Mutations in a minibinder against a DUF721 domain-containing protein

The surface covered by the binder ran along the N-terminal helical region of the target, a DUF721 domain-containing protein from unclassified Alphaproteobacteria, and continued onto a neighbouring strand. It presented a row of hydrophobic side chains bordered by lysines, an arginine and other polar groups. The starting design was an 84-residue minibinder with three helices.

Target sequence: MKNFKKINELFSNITKQIYKRHDNNFLIILDNWKLIVGNHLSNKSFPKKLNKDNTLIVMVDNEYLLDFQYQTENFKKKINALLESNTICKIKY

Starting binder sequence: SEEDTEEDREDRRELRLMSRGQLREFIEELRAQWREMKRVLAILEPDEDDEDEELAMMAAEVRRMRRQVDRMMRHAIRLVRSLQ

Modelled complex:
Amino acid sequence: MKNFKKINELFSNITKQIYKRHDNNFLIILDNWKLIVGNHLSNKSFPKKLNKDNTLIVMVDNEYLLDFQYQTENFKKKINALLESNTICKIKY
Amino acid sequence: SEEDTEEDREDRRELRLMSRGQLREFIEELRAQWREMKRVLAILEPDEDDEDEELAMMAAEVRRMRRQVDRMMRHAIRLVRSLQ
Repeated sequence: MKNFKKINELFSNITKQIYKRHDNNFLIILDNWKLIVGNHLSNKSFPKKLNKDNTLIVMVDNEYLLDFQYQTENFKKKINALLESNTICKIKY
Repeated sequence: SEEDTEEDREDRRELRLMSRGQLREFIEELRAQWREMKRVLAILEPDEDDEDEELAMMAAEVRRMRRQVDRMMRHAIRLVRSLQ
């Protein structure tokens, strides 16, 4: 599959460029999103952006918004444990 | 481009030689890639107050690749249906 392999290679190069523009803490969160929120909720959400004030912006399917809001403190705890710091102060949906 | 067209023809010929099981596995691989491109496009989405031409160009390129994956996936699905 030459064309599919070519597409995969080009896409990988683009994602590397995108990751270079983002904060290292955001990349850790992105890479570990399934571990942070669990397999099911990871398919219904994604971390979009980490602001300079350490607010994490998360996009969530509307159906699951209450589930995410209810667990926000648990997610913050898991994220900060991964970062080995008290970096994330707020998650915004 | 004529080269992209020839590569597409080679890929379609290769798909026709695959078993139904191989095609189903490939379709799942294409869906996974399509989904990853969707996530990257969401990350590339500009803030209302921030326009970045480089991010816009990257998004356009990812959208084009996602359409190519979608076309390939649709072709593979048609082949699976023809084998039933």

All structures and binding outcomes here were computed, and none was measured experimentally. In each round a script introduced mutations into the baseline, the best design up to that point, and they were carried forward only if they produced a predicted gain.

Round 1 tested V62I in the binder's third helix and left predicted binding essentially unchanged. Valine and isoleucine both lay against target F11 and I14, suggesting that this hydrophobic patch had room for an extra methylene group. Several contacts shifted elsewhere, without net benefit.

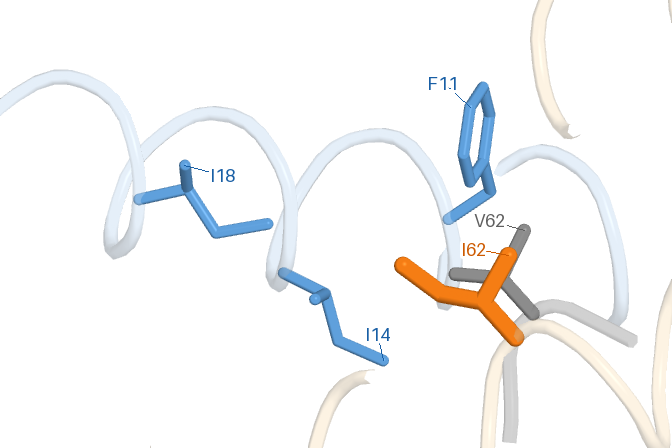
V62I beside target F11, I14 and I18, with the old side chain in gray, the new one in orange and target residues in blue. The close-ups each come from a single predicted structure, whose polar contacts are dashed; some don't hold up in repeat predictions, and the text doesn't count them.

In round 2, D11G/I43K gave a predicted loss. Binder D11 had hydrogen-bonded to the backbone of target K2 and N3, while binder I43 had rested against target L30. The mutant could not be placed reliably, so its contacts were unknown. Glycine may have loosened the first helix, or lysine may have suited its hydrophobic surroundings poorly.

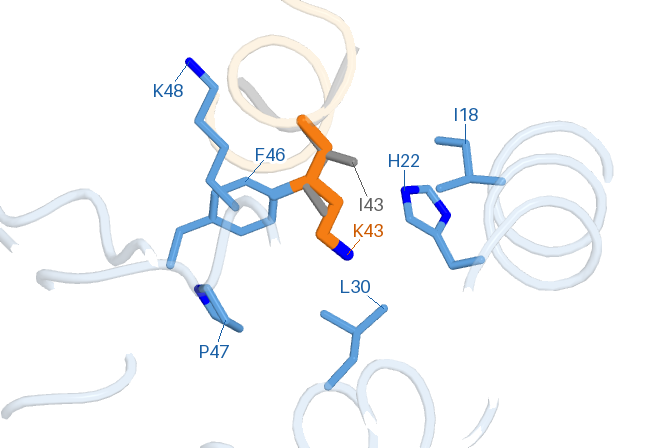
I43K with target I18, H22, L30, F46, P47 and K48.

E14N/Q33Y, in round 3, led to a predicted loss. Binder E14 had hydrogen-bonded to the backbone of target M1, a residue the shorter asparagine scarcely reached. Tyrosine at position 33 preserved the glutamine's contacts with target F4 and F11 and its hydrogen bond to N8. The looser hold on M1 was a plausible cause, although neither mutation was tested alone.

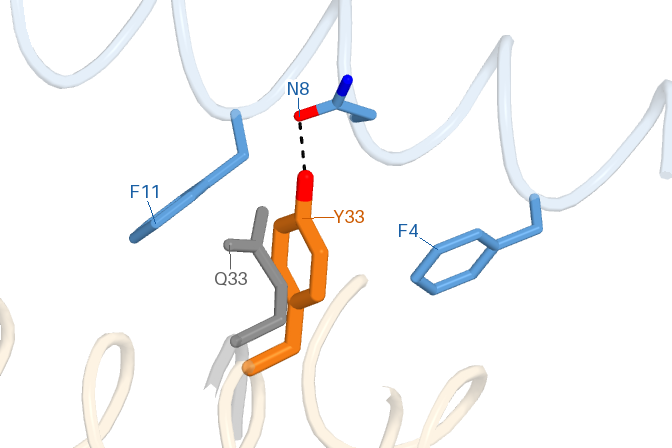
Q33Y with target F4, N8 and F11.

Round 4 introduced E54D, with no appreciable predicted change. The glutamate in the third helix had formed a salt bridge with target R21, which the shorter aspartate only grazed. That bridge appeared dispensable, perhaps because binder D52 also paired with R21.

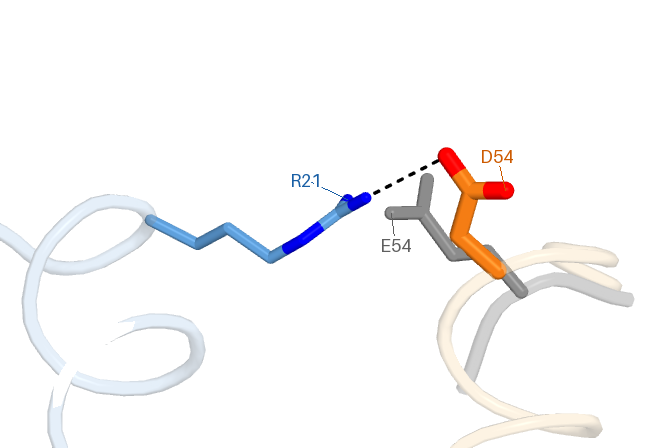
E54D beside target R21.

A42I/L55Y produced a predicted gain in round 5 and became the baseline. In the second helix, alanine had touched only target F46, whereas isoleucine also reached K48. In the third, tyrosine kept the leucine's contact with target R21 and added a hydrogen bond to H22. Elsewhere, binder R39 met target F46, binder M58 met I18, and binder D47 formed a salt bridge with K48. Both larger side chains plausibly filled unused space, but their contributions could not be separated.

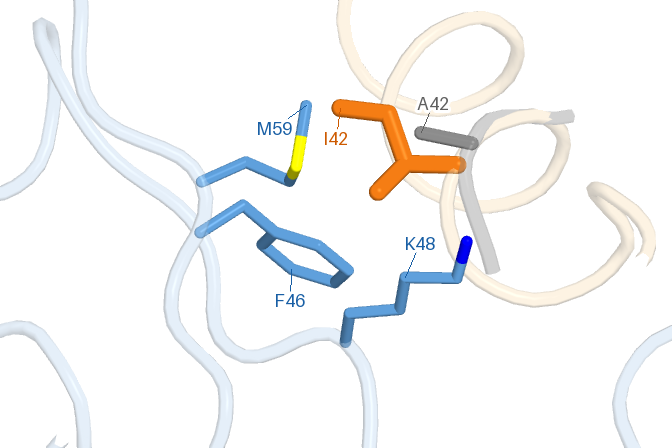
A42I with target F46, K48 and M59.

Round 6 combined L15H/I43H and brought a large predicted loss. Binder L15 had lain against target M1, and histidine nearly gave up that contact. Binder I43, which touched target F46 in the new baseline, became a histidine that also reached F26 and hydrogen-bonded to H22 and the K48 backbone. The added contacts did not rescue the pair, possibly because one or both sites favored a nonpolar side chain over a polar ring.

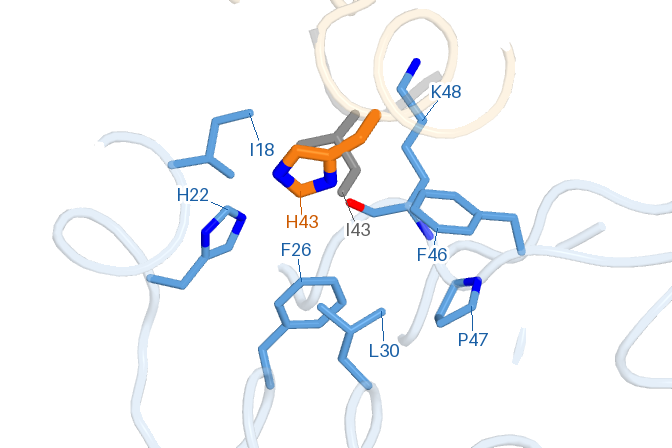
I43H among target residues including H22, F26, F46 and K48.

With E7A/Y55L in round 7, the result was a predicted loss. Binder E7 had only brushed target N3 and K6 in this baseline, and alanine sat against N3. Restoring leucine at position 55 kept the contact with target R21 but removed the hydrogen bond to H22. The salt bridge from binder D47 to target K48 also disappeared. Since E7 had been so lightly engaged, removal of the tyrosine seemed the likelier cause.

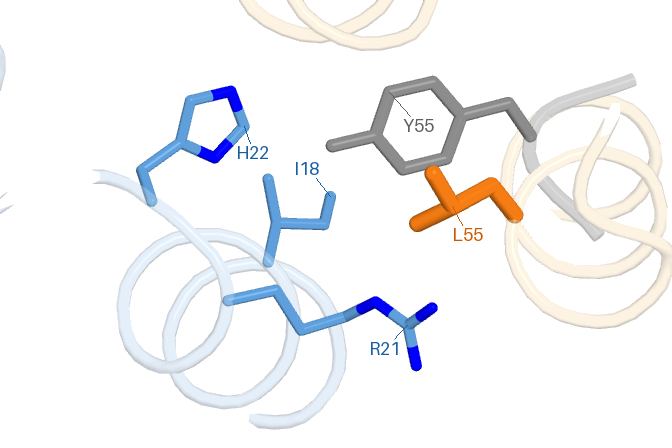
Y55L with target I18, R21 and H22.

M65L, tested in round 8, was neutral in the prediction. Leucine in the third helix covered target I7, L10 and F11, as methionine had, consistent with a patch that accepted either hydrophobic side chain of similar size.

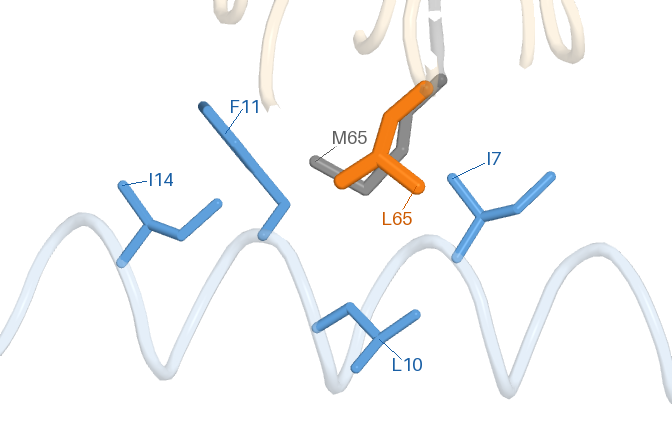
M65L with target I7, L10, F11 and I14.

In round 9, Y55H/M72T caused a large predicted loss. Histidine at position 55 lacked the hydrogen bond to target H22 and made only glancing contact with R21. Binder M72 had rested on target F4, but threonine found no stable partner, and binder E29 also left F4. Weakening two separate parts of the interface at once may have accounted for the size of the loss.

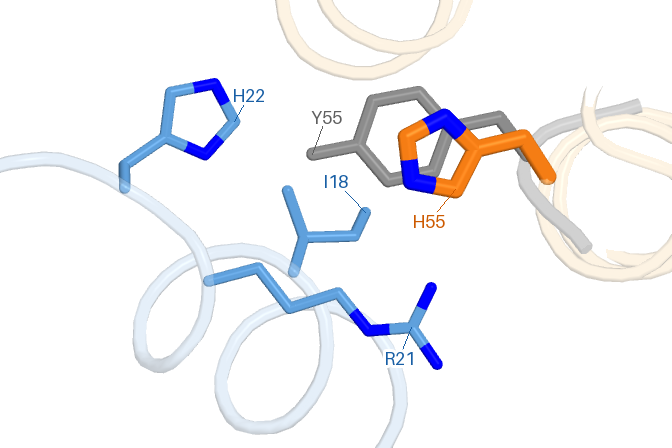
Y55H with target I18, R21 and H22.

Round 10 placed L30A in the binder's second helix, and predicted binding held level. Alanine still touched target F4, while binder E10 and E14 gained polar contacts near the target's N terminus. The leucine's bulk may have been unnecessary because several other binder residues surrounded F4.

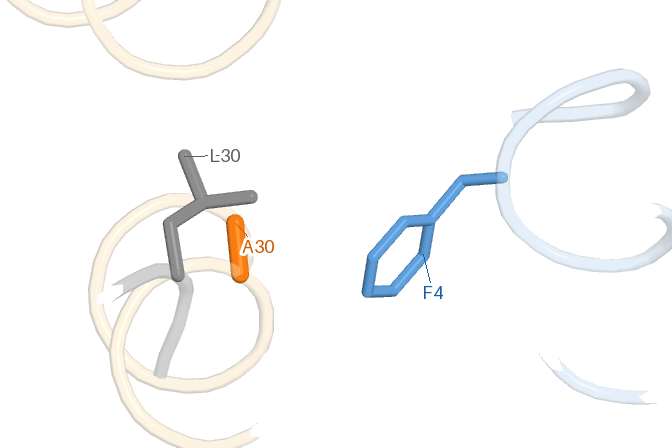
Binder mutation L30A beside target F4.

D11Q made little predicted difference in round 11. The aspartate's hydrogen bonds to the backbone of target K2 and N3 were lost, and glutamine merely skimmed M1, N3 and F4. Those bonds therefore seemed to add little, which suggested that their removal alone could not explain round 2.

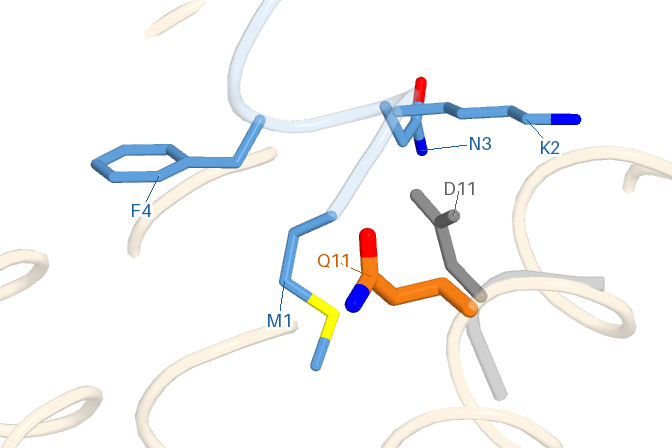
D11Q with target M1, K2, N3 and F4.

Round 12 tested M37I/I43Y and returned a large predicted loss. Isoleucine at position 37 retained the methionine's contact with target F11. Tyrosine at position 43 extended beyond target F46 to I18, F26 and K48 and hydrogen-bonded to the P47 backbone. However, binder Q33 lost its hydrogen bond to target N8, D47 its salt bridge to K48, and M58 its contact with I18. The bulky ring may have displaced its neighbours, although a β-branched residue at position 37 could also have strained the helix.

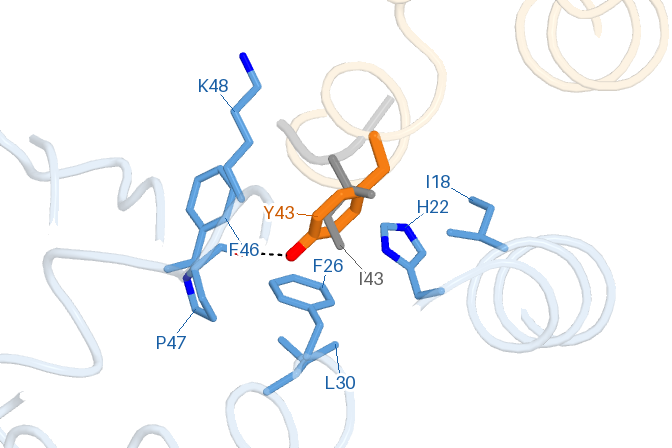
I43Y among target residues including I18, F26, F46, P47 and K48.

After Q33M in round 13, predicted binding remained about the same. Methionine lay against target F4 and N8 but lacked the glutamine's hydrogen bond to N8 and its contact with F11. A polar side chain was apparently not required there.

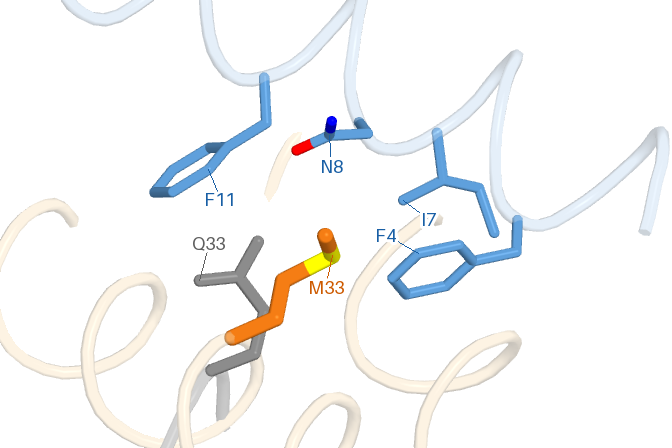
Q33M with target F4, I7, N8 and F11.

Round 14 introduced E45A in the loop after the second helix, giving a predicted gain that was carried forward. The glutamate had hardly engaged target K48. With alanine in its place, the binder backbone at both positions 42 and 45 hydrogen-bonded to that lysine. The smaller side chain may have let the loop settle closer, making backbone hydrogen bonds more useful than a loosely placed opposite charge.

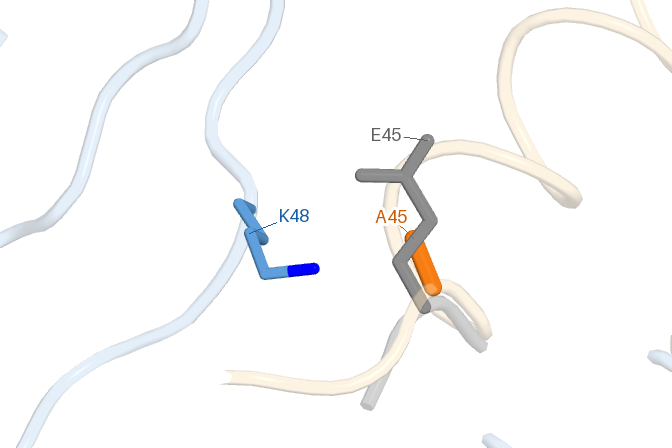
E45A beside target K48.

R39N, in round 15, yielded a predicted gain and joined the baseline. Arginine and asparagine in the second helix both rested against target F46, and the only other difference was a lost contact between binder V69 and target I7. The contacts did not explain the improvement.

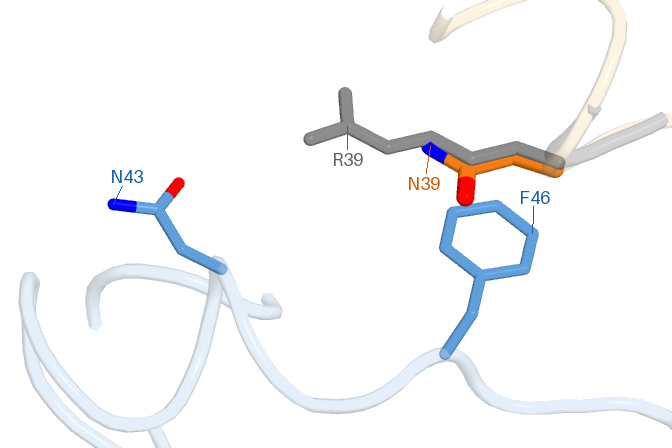
R39N with target N43 and F46.

In round 16, E7R gave neither a predicted gain nor a loss. The glutamate formed a salt bridge with target K6 in this baseline, whereas arginine lay against N3, and nearby hydrogen bonds rearranged. Tolerance of a charge reversal suggested that this salt bridge contributed little.

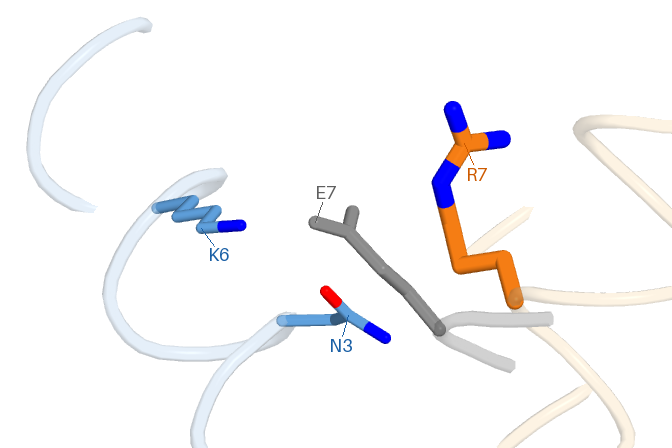
E7R with target N3 and K6.

Y55L/M72A resulted in a predicted loss in round 17. Leucine still met target R21 but gave up the tyrosine's contact with I18 and its hydrogen bond to H22. Alanine kept no lasting contact where methionine had touched target M1 and F4, and the backbone hydrogen bond from binder I42 to target K48 was also lost. As in round 9, either position or both could have been responsible.

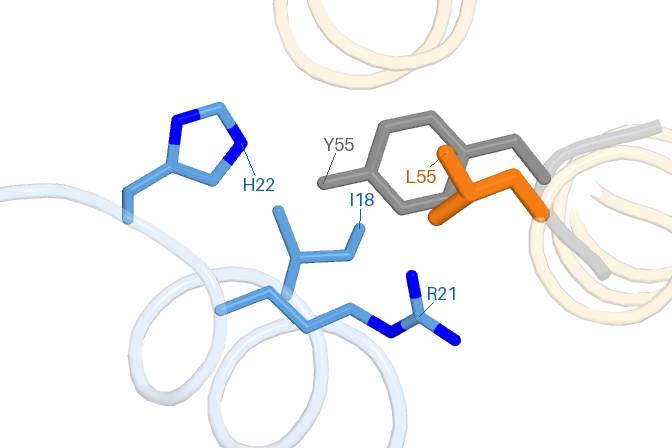
Y55L beside target I18, R21 and H22.

The best design carried R39N/A42I/E45A/L55Y. It showed a large predicted gain over the starting binder, and its interface was modelled with confidence.

Final binder sequence: SEEDTEEDREDRRELRLMSRGQLREFIEELRAQWREMKNVLIILAPDEDDEDEEYAMMAAEVRRMRRQVDRMMRHAIRLVRSLQ

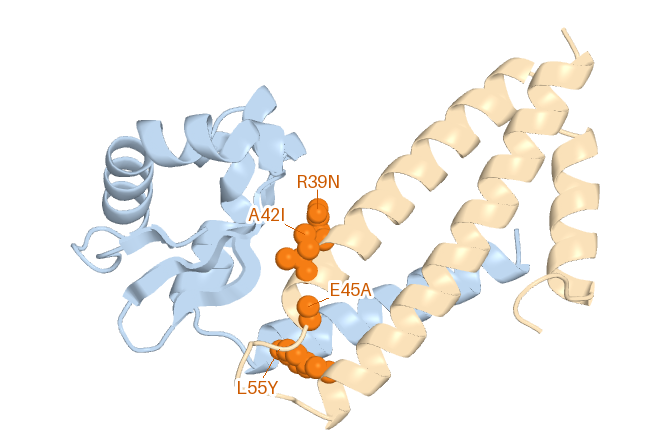
The whole final complex, with the target in pale blue, the binder in pale orange and side chains that differ from the start as orange spheres.

Overall, the predictions favored a hydrophobic binder face along the target's helical region, with binder F26 and M72 at target M1 and F4, and binder M37, V40, L44, M58, V62 and M65 along the stretch from target I7 to I18. Conservative exchanges were tolerated at binder positions 62 and 65. Near target F46 and K48, the preferred residues were asparagine at position 39 and alanine at position 45, where the loop backbone bonded to the lysine. Isoleucine at position 42 and tyrosine at position 55 were favored as a pair, the tyrosine spanning target I18, R21 and H22. Individual polar contacts from binder positions 7, 11, 33 and 54 appeared replaceable.

The predictions disfavored every variant that removed binder Y55, shortened M72, or replaced I43 with a charged or aromatic residue, as well as the pairs in which positions 14 or 15 drew back from target M1. Each of these changes came with a second mutation, so individual blame remained an inference. At position 43, histidine and tyrosine both added contacts in designs with large predicted losses, so the models favored keeping the aliphatic side chain over enlarging the contact surface there.